Shaping a nanobody against a Campylobacter DUF4878 protein

The target is a DUF4878 domain-containing protein from an unclassified Campylobacter: MKKLLSFATLAIMFVACGSDTPDVVVKKCYNAFFEGDAKQFAKCFYFQSEDERREYTKRLTEDLSYIKTKIVEKGGIKSIETNILDISESKAKVSSVITHNNGRTENHKMNLTKINNTWYMDEKF

The starting nanobody, numbered sequentially along its chain, is: QVQLVESGGGLVQAGGSLRLSCAASGSIFNAFLMGWYRQAPGKQRELVAAIALVELTTYADSVKGRFTLSRDNAKNTVYLQMNSLKPEDTAVYYCNVFLKHRYWGQGTQVTVSS

This is the structural model for those sequences.
Amino acid sequence: MKKLLSFATLAIMFVACGSDTPDVVVKKCYNAFFEGDAKQFAKCFYFQSEDERREYTKRLTEDLSYIKTKIVEKGGIKSIETNILDISESKAKVSSVITHNNGRTENHKMNLTKINNTWYMDEKF
Amino acid sequence: QVQLVESGGGLVQAGGSLRLSCAASGSIFNAFLMGWYRQAPGKQRELVAAIALVELTTYADSVKGRFTLSRDNAKNTVYLQMNSLKPEDTAVYYCNVFLKHRYWGQGTQVTVSS
């Protein structure tokens, strides 16, 4: 008896070969921001060199740690839900709904660009 | 390009109020941080107020209780309500937004006469 799961498992593995989708990237980046993780937050942007990313990370470490402290004082974040609004070969737009533990929500939109098969947050409009 | 349009500055008597606004004109850009800095003559630019999320605001000690910052993400706009103004609040006020880099407005003059 052949198991159909073997072919489905192989197909899933081939589909999972590649970078995160734009909505997953945005969710990870908001999580890094709320957790005060400057190293993971810096990975959300394209840098021409790792030295540049390391210097960016150093500049942000105290600011993000402080912001995390303020988020915790306000009760923290309950959930982040992201949806792709538009996507092309190299550009994407993602909407986010951030739900606070106090039940309030806020909406964000984010542009992304794909560089070397990796999606990054993009300041371009 | 990112363009910041500041408004609401001017001349006011001590004890008065002003409301500053800063909008990214024609943009759907939602920054991680938005806020206001100010620079008085002969002084360094200093933070006045910043907002990371609608409910997360930070104020300089000198303005707490007098200034209120709010953000409208749908309009990419940040507002600074300035009450009980004092002569020492006299400065050029600069809008600032942050995503990866910082962007600055051109500044708006606030002058508080005694």
């Amino acid at each position: 008896m052949k198991k159909l799961l073997s072919f489905a498992t192989l197909a899933i593995m081939f589909v999972a070969c590649g970078s995160d989708t734009p909505d997953v990237v945005v969710k990870k980046c908001y999580n890094a921001f709320f957790e005060g993780d400057a190293k993971q937050f810096a990975k959300c942007f394209y840098f021409q060199s790792e030295d540049e990313r390391r210097e960016y990370t150093k500049r942000l470490t105290e600011d993000l740690s402080y912001i995390k402290t303020k988020i915790v004082e306000k009760g923290g974040i309950k959930s982040i839900e992201t949806n792709i609004l538009d996507i092309s070969e190299s550009k994407a737009k993602v909407s986010s709904v951030i739900t606070h533990n106090n039940g309030r929500t806020e909406n964000h939109k984010m542009n992304l660009t794909k560089i070397n098969n990796t999606w990054y947050m993009d300041e371009k409009f | 390009q990112v363009q910041l349009v500041e408004s609401g500055g001017g001349l006011v008597q001590a004890g008065g109020s002003l409301r500053l606004s800063c909008a990214a004109s024609g943009s759907i850009f939602n920054a991680f941080l938005m806020g206001w800095y100010r620079q008085a003559p002969g002084k360094q630019r200093e933070l006045v107020a910043a907002i990371a999320l609608v409910e997360l605001t930070t104020y300089a000690d000198s303005v707490k209780g007098r200034f209120t910052l709010s953000r409208d993400n749908a309009k990419n706009t940040v507002y600074l309500q300035m009450n009980s103004l004092k002569p020492e609040d006299t400065a050029v006020y600069y809008c600032n937004v942050f995503l990866k880099h910082r962007y600055w407005g051109q500044g708006t003059q606030v002058t508080v006469s005694s």

All the structures and binding effects we discuss come from computation, and none has been measured.

We begin with E55G+L99K, and predicted affinity rises sharply. In CDR2, E55 gives up polar contacts with the target's K74, N102 and R104, and the glycine makes a backbone hydrogen bond to target E106. In CDR3, lysine 99 still lies against the target's F45 and M110, but adds F125 and hydrogen bonds to the backbone of D122 and K124. A greasy stem with a polar tip seems to suit that spot, though we cannot divide the credit. This mutant becomes the parent sequence.

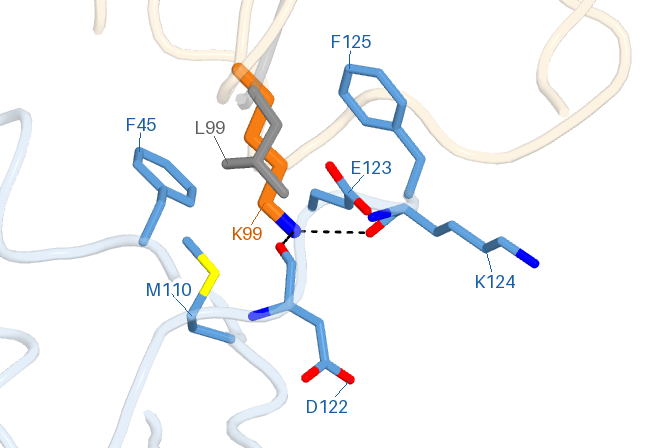
L99K beside target F45, M110 and D122 to F125, with the old side chain gray, the new one orange and the target blue. Each close-up shows one of several predicted models, with close polar atoms joined by dashes; the discussion ignores those that don't recur across predictions.

F98R, in CDR3, brings a large predicted loss. The phenylalanine rests on the target's F41 and L60. Arginine keeps L60 and forms a salt bridge with target D63, but leaves F41, and the pose shifts. The charge pair apparently cannot pay for the lost hydrophobic packing, so we keep the parent sequence.

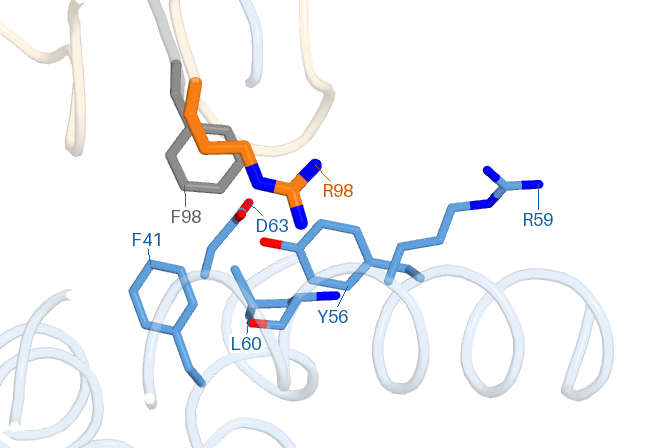
F98R with target F41, Y56, R59, L60 and D63.

With V54G, predicted affinity rises. The valine touches the target's I98, H100 and E106, with a backbone hydrogen bond to E106. Glycine bonds instead to target H100 and H108, while the neighboring L53 and L56 pick up target F33 and F34, respectively. Removing the side chain probably lets CDR2 settle closer. We carry this swap into the parent sequence.

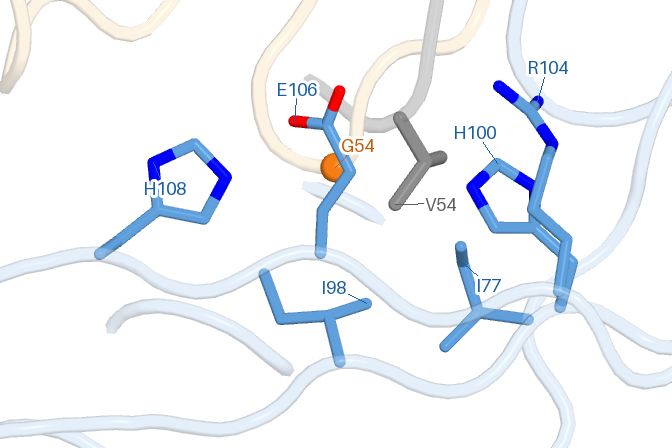
V54G with target I98, H100, R104, E106 and H108.

F32Y+G55N+K99G gives a steep predicted loss. F32, in CDR1, sits among the target's Y30, F33, F41 and M121, whereas the tyrosine, in a shifted pose, meets only F45. Glycine 99 loses the lysine's hydrogen bonds, and asparagine 55 finds no lasting partner. Two anchoring points are disturbed at once, so no single swap takes the blame.

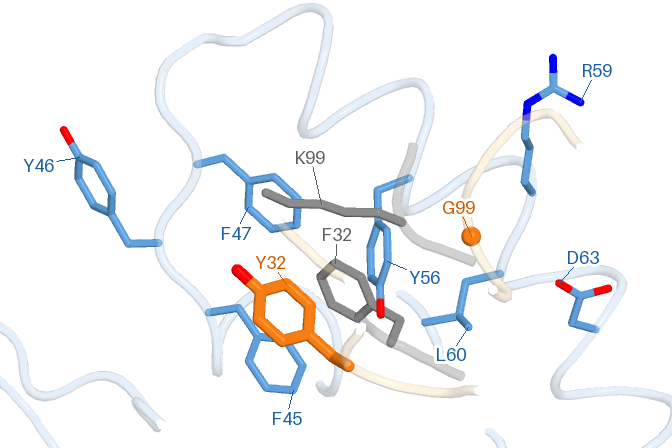
F32Y and K99G near target F45, F47, Y56 and R59, with the old binder laid onto the new pose.

Predicted affinity falls for L53W+Y59I. L53 fills a pocket formed by the target's Y30, F33, F34, I98 and H108. Tryptophan reaches on to I80 and S96 and hydrogen-bonds to Y30 and H108, but loses F33. Binder position 59 has little contact either way. The larger ring may fit less comfortably, although the contacts alone do not explain the loss.

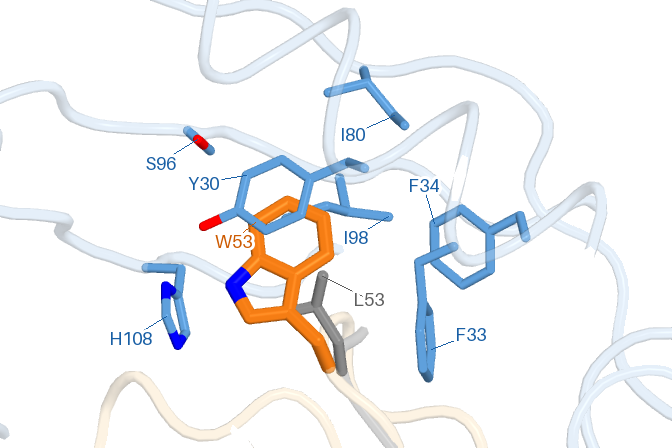
L53W among target Y30, F33, F34, I80, S96, I98 and H108.

L53D+G54Y is also a predicted loss. Aspartate leaves the leucine's pocket and puts its negative charge near the target's E106. Tyrosine 54 leans on target R104 and E106, without the glycine's bonds to H100 and H108. An emptied pocket, charge repulsion and the missing bonds could all contribute.

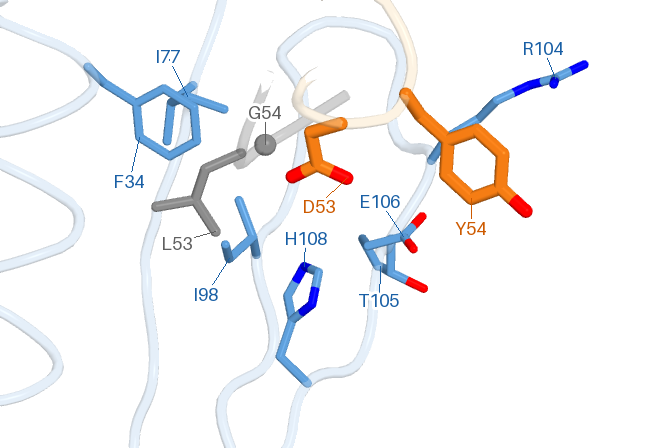
L53D and G54Y near target F34, I98, R104, E106 and H108, with the old binder laid onto the new pose.

For S27M+L53N+T57M, predicted affinity falls again. Position 27 only grazes target F125 and position 57 stays clear of the target, before and after. Asparagine 53 hydrogen-bonds to the target's Y30 and H108 but lets go of F33, F34 and I98. The likeliest reading is that polar bonds are a poor trade for filling this pocket.

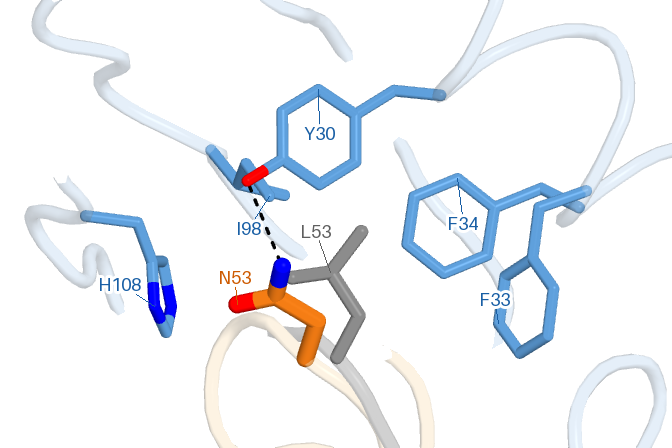
L53N with target Y30, F33, F34, I98 and H108.

F32L+L53F+F98R produces a large predicted loss. Phenylalanine 53 keeps the leucine's partners, but leucine 32 holds only target F33 and F41, dropping Y30 and M121. Arginine 98 again pairs with target D63, at the expense of F33, F41 and L64. Since F98R is costly alone, we learn little about the other two swaps.

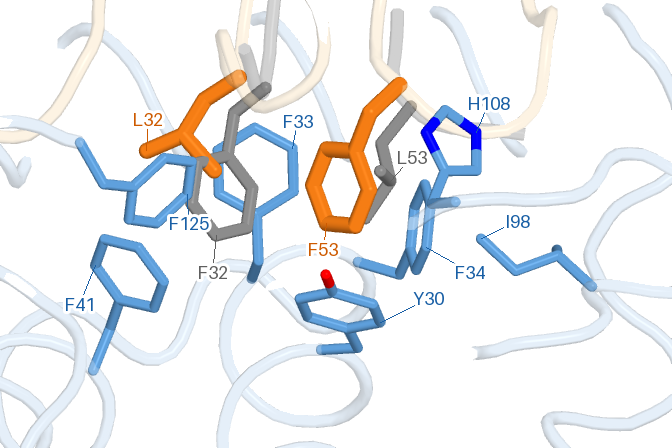
L53F and F32L with target Y30, F33, F34, F41, I98 and H108.

With F32I+K100L, predicted affinity drops steeply. In the parent sequence, K100 of CDR3 lies along the target's F45, F47 and Y56, hydrogen-bonds to the backbone of Y46 and forms a salt bridge with E123. Leucine cannot supply those side-chain bonds, and isoleucine removes the ring at 32. The mutant has no reliable modelled pose, so we cannot describe its contacts.

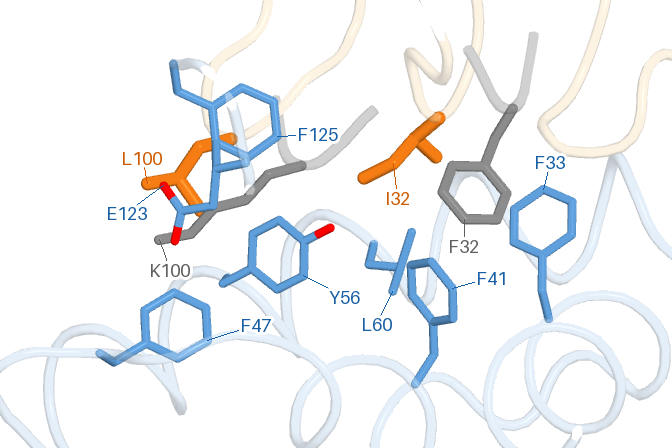
K100L and F32I with target F33, F41, F47, Y56 and E123.

L56I leaves predicted affinity about level. The binder's leucine touches the target's F34, V72, G75, I77 and H100. Isoleucine keeps I77 and H100 and exchanges the rest for K74. This site seems content with either shape, and the parent sequence keeps its leucine.

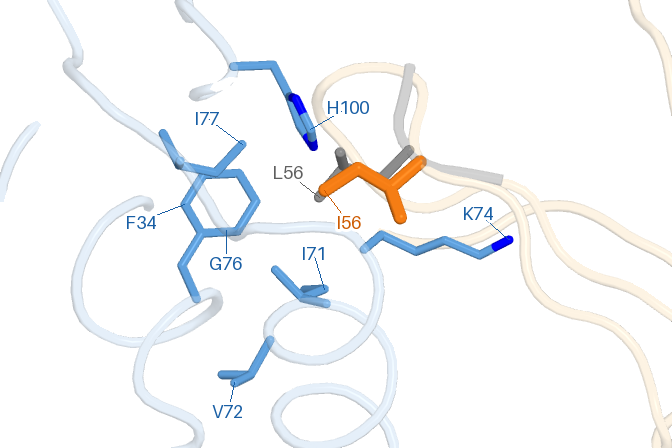
L56I with target F34, V72, K74, I77 and H100.

F32Y on its own causes a large predicted loss. The tyrosine still meets the target's Y30, F33 and F41, but trades M121 for F45. Nearby, the binder's I28 and A31 lose target F125, and its F98 loses target F33, despite new hydrogen bonds elsewhere. We can infer that this hydrophobic pocket accommodates even one added hydroxyl badly.

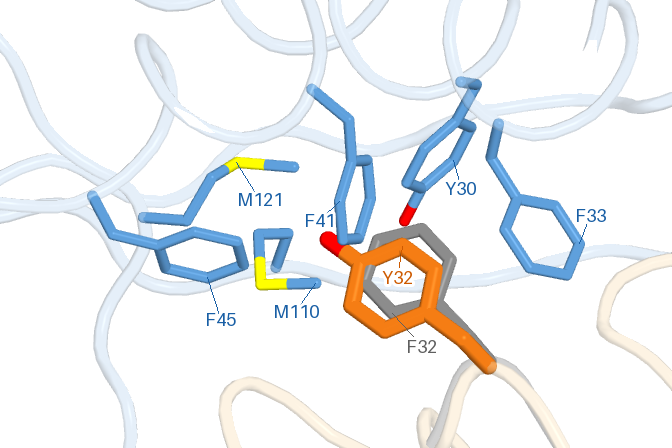
F32Y among target Y30, F33, F41, F45, M110 and M121.

Predicted affinity falls heavily for F32Y+K100F. Here no trustworthy pose emerges. F32Y alone still gives one, which suggests that replacing K100 does further harm. Phenylalanine could pack against aromatic neighbors, but it cannot reproduce the lysine's bonds to the target's E123 and Y46 backbone.

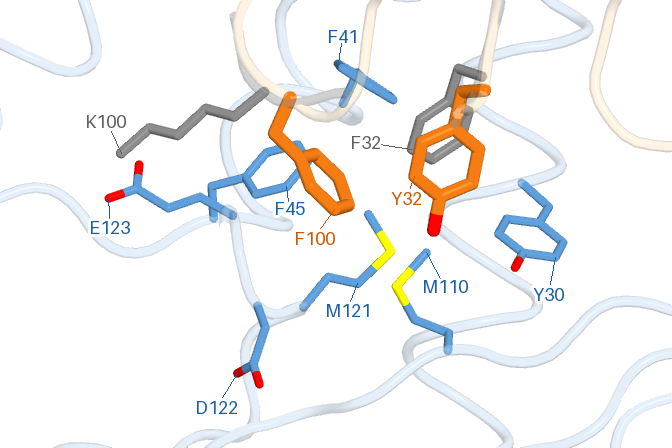
K100F and F32Y near target Y30, F41, F45, M121 and E123, with the mutant laid onto the earlier design's pose.

G54L+K99F comes out as a large predicted loss. Leucine 54 adds packing on the target's I98, H100, T105 and E106, and its backbone bonds move to R104 and E106. Phenylalanine 99 touches target F45 and M110 but loses F125 and the hydrogen bonds to D122 and K124. The pose shifts, and the binder's V2, I28 and A31 also leave F125. Extra hydrophobic bulk seems no substitute for the original arrangement.

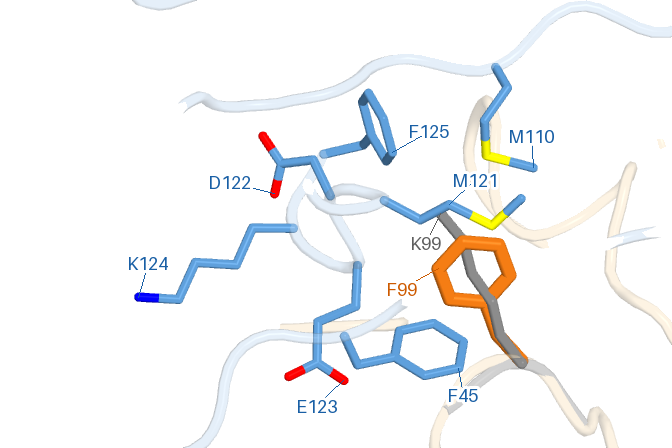
K99F with target F45, M110, M121 and D122 to F125.

L56Q+K100I+R102K sends predicted affinity far down. The swaps put a polar group on a largely hydrophobic patch, remove the charge at 100 and alter the CDR3 residue that pairs with target D63. Once again a mutant lacking K100 has no dependable pose. That makes the lysine a suspect, although it is never changed alone.

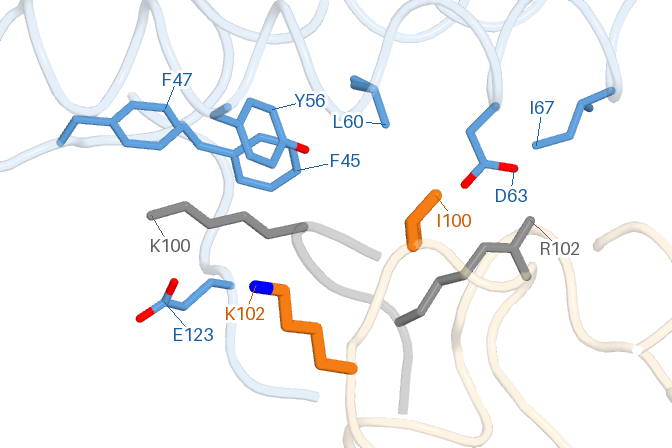
K100I and R102K near target F45, F47, Y56, D63 and E123, with the mutant laid onto the earlier design's pose.

L53I+T58I+F98M yields a predicted gain. Isoleucine 53 keeps all the leucine's partners. In CDR2, isoleucine 58 gives up a hydrogen bond to the backbone of target K70 and packs against K70 and I71. Methionine 98 loses target L64 but, unlike arginine, retains F33 and F41 along with L60. The binder's F29 also gains target E106 and H108. Hydrophobic packing may simply fit better overall, though no swap is isolated. All three enter the parent sequence.

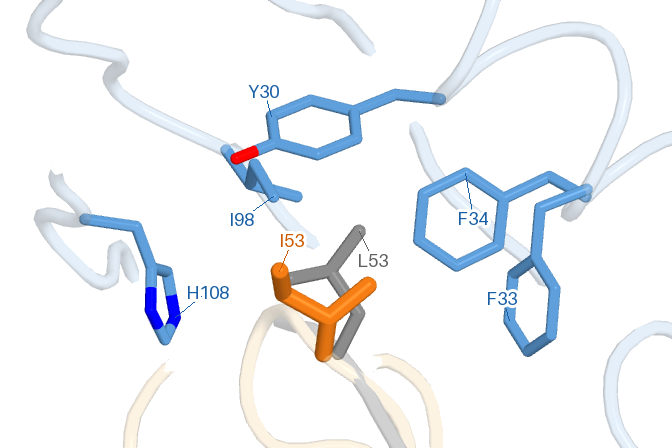
L53I with target Y30, F33, F34, I98 and H108.

With I53L+G54V, predicted affinity falls. Both positions return to their starting residues. Leucine loses target F33, while valine packs on the target's F34, I98, H100 and E106 but lacks the glycine's backbone bonds to E106 and H108. This agrees with the earlier predicted gain from V54G, though the swap at 53 may contribute.

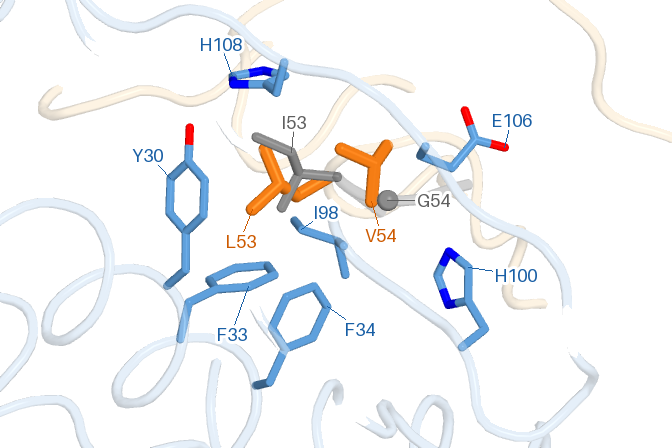
I53L and G54V with target Y30, F33, F34, I98, H100, E106 and H108.

N30S+G54I+G55E leads to a large predicted loss. In CDR1, serine touches target M110 but lacks the asparagine's hydrogen bonds to H108 and the K109 backbone. Isoleucine 54 packs widely, including on target F34, I77 and I98, yet loses the bond to H108. Glutamate 55 loses the backbone bond to target R104 and brings a like charge beside E106. Repulsion and lost hydrogen bonds plausibly outweigh the added packing.

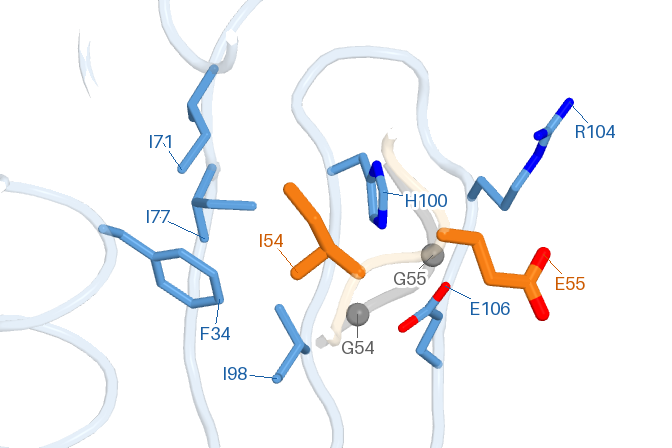
G54I and G55E with target F34, I77, I98, H100, R104 and E106.

Our best design therefore carries L53I+V54G+E55G+T58I+F98M+L99K, with a large predicted gain over the start and a confidently modelled interface. Its sequence is: QVQLVESGGGLVQAGGSLRLSCAASGSIFNAFLMGWYRQAPGKQRELVAAIAIGGLTIYADSVKGRFTLSRDNAKNTVYLQMNSLKPEDTAVYYCNVMKKHRYWGQGTQVTVSS

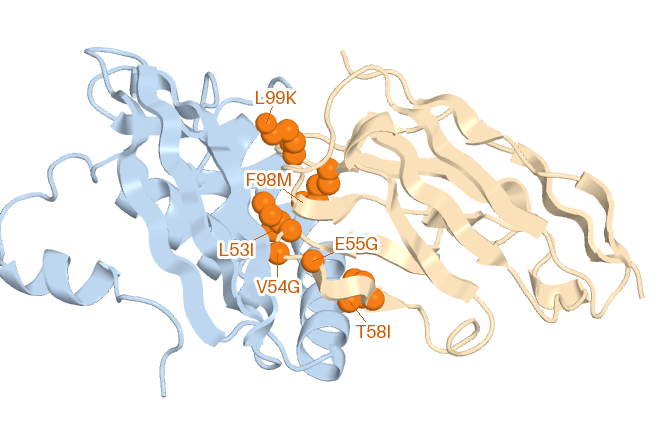
The final complex, with the target pale blue, the binder pale orange and the side chains that differ from the start as orange spheres.

So what does this target want? The predictions favor close hydrophobic packing around its Y30, F33, F34 and F41. On the binder, that means phenylalanine at 32, isoleucine or leucine at 53, and methionine or phenylalanine at 98. Leucine and isoleucine serve about equally at 56, and isoleucine at 58 fits against the target's K70 and I71. Glycines at 54 and 55 are favored, apparently because they let the CDR2 backbone bond to the target strand carrying R104, E106 and H108, where the binder's N30 also attaches.

In CDR3, the predictions favor lysines at 99 and 100, whose stems can lie on aromatic rings while their tips bond to the target's backbone or E123, with R102 paired to target D63. They argue most directly against tyrosine at 32, arginine at 98 and valine at 54. From mutants with several swaps, they also caution against polar or bulky residues at 53, other side chains at 54, negative charge near target E106 and the loss of either lysine. Throughout, an added contact is a poor guide when it costs the packing or backbone bonds already there.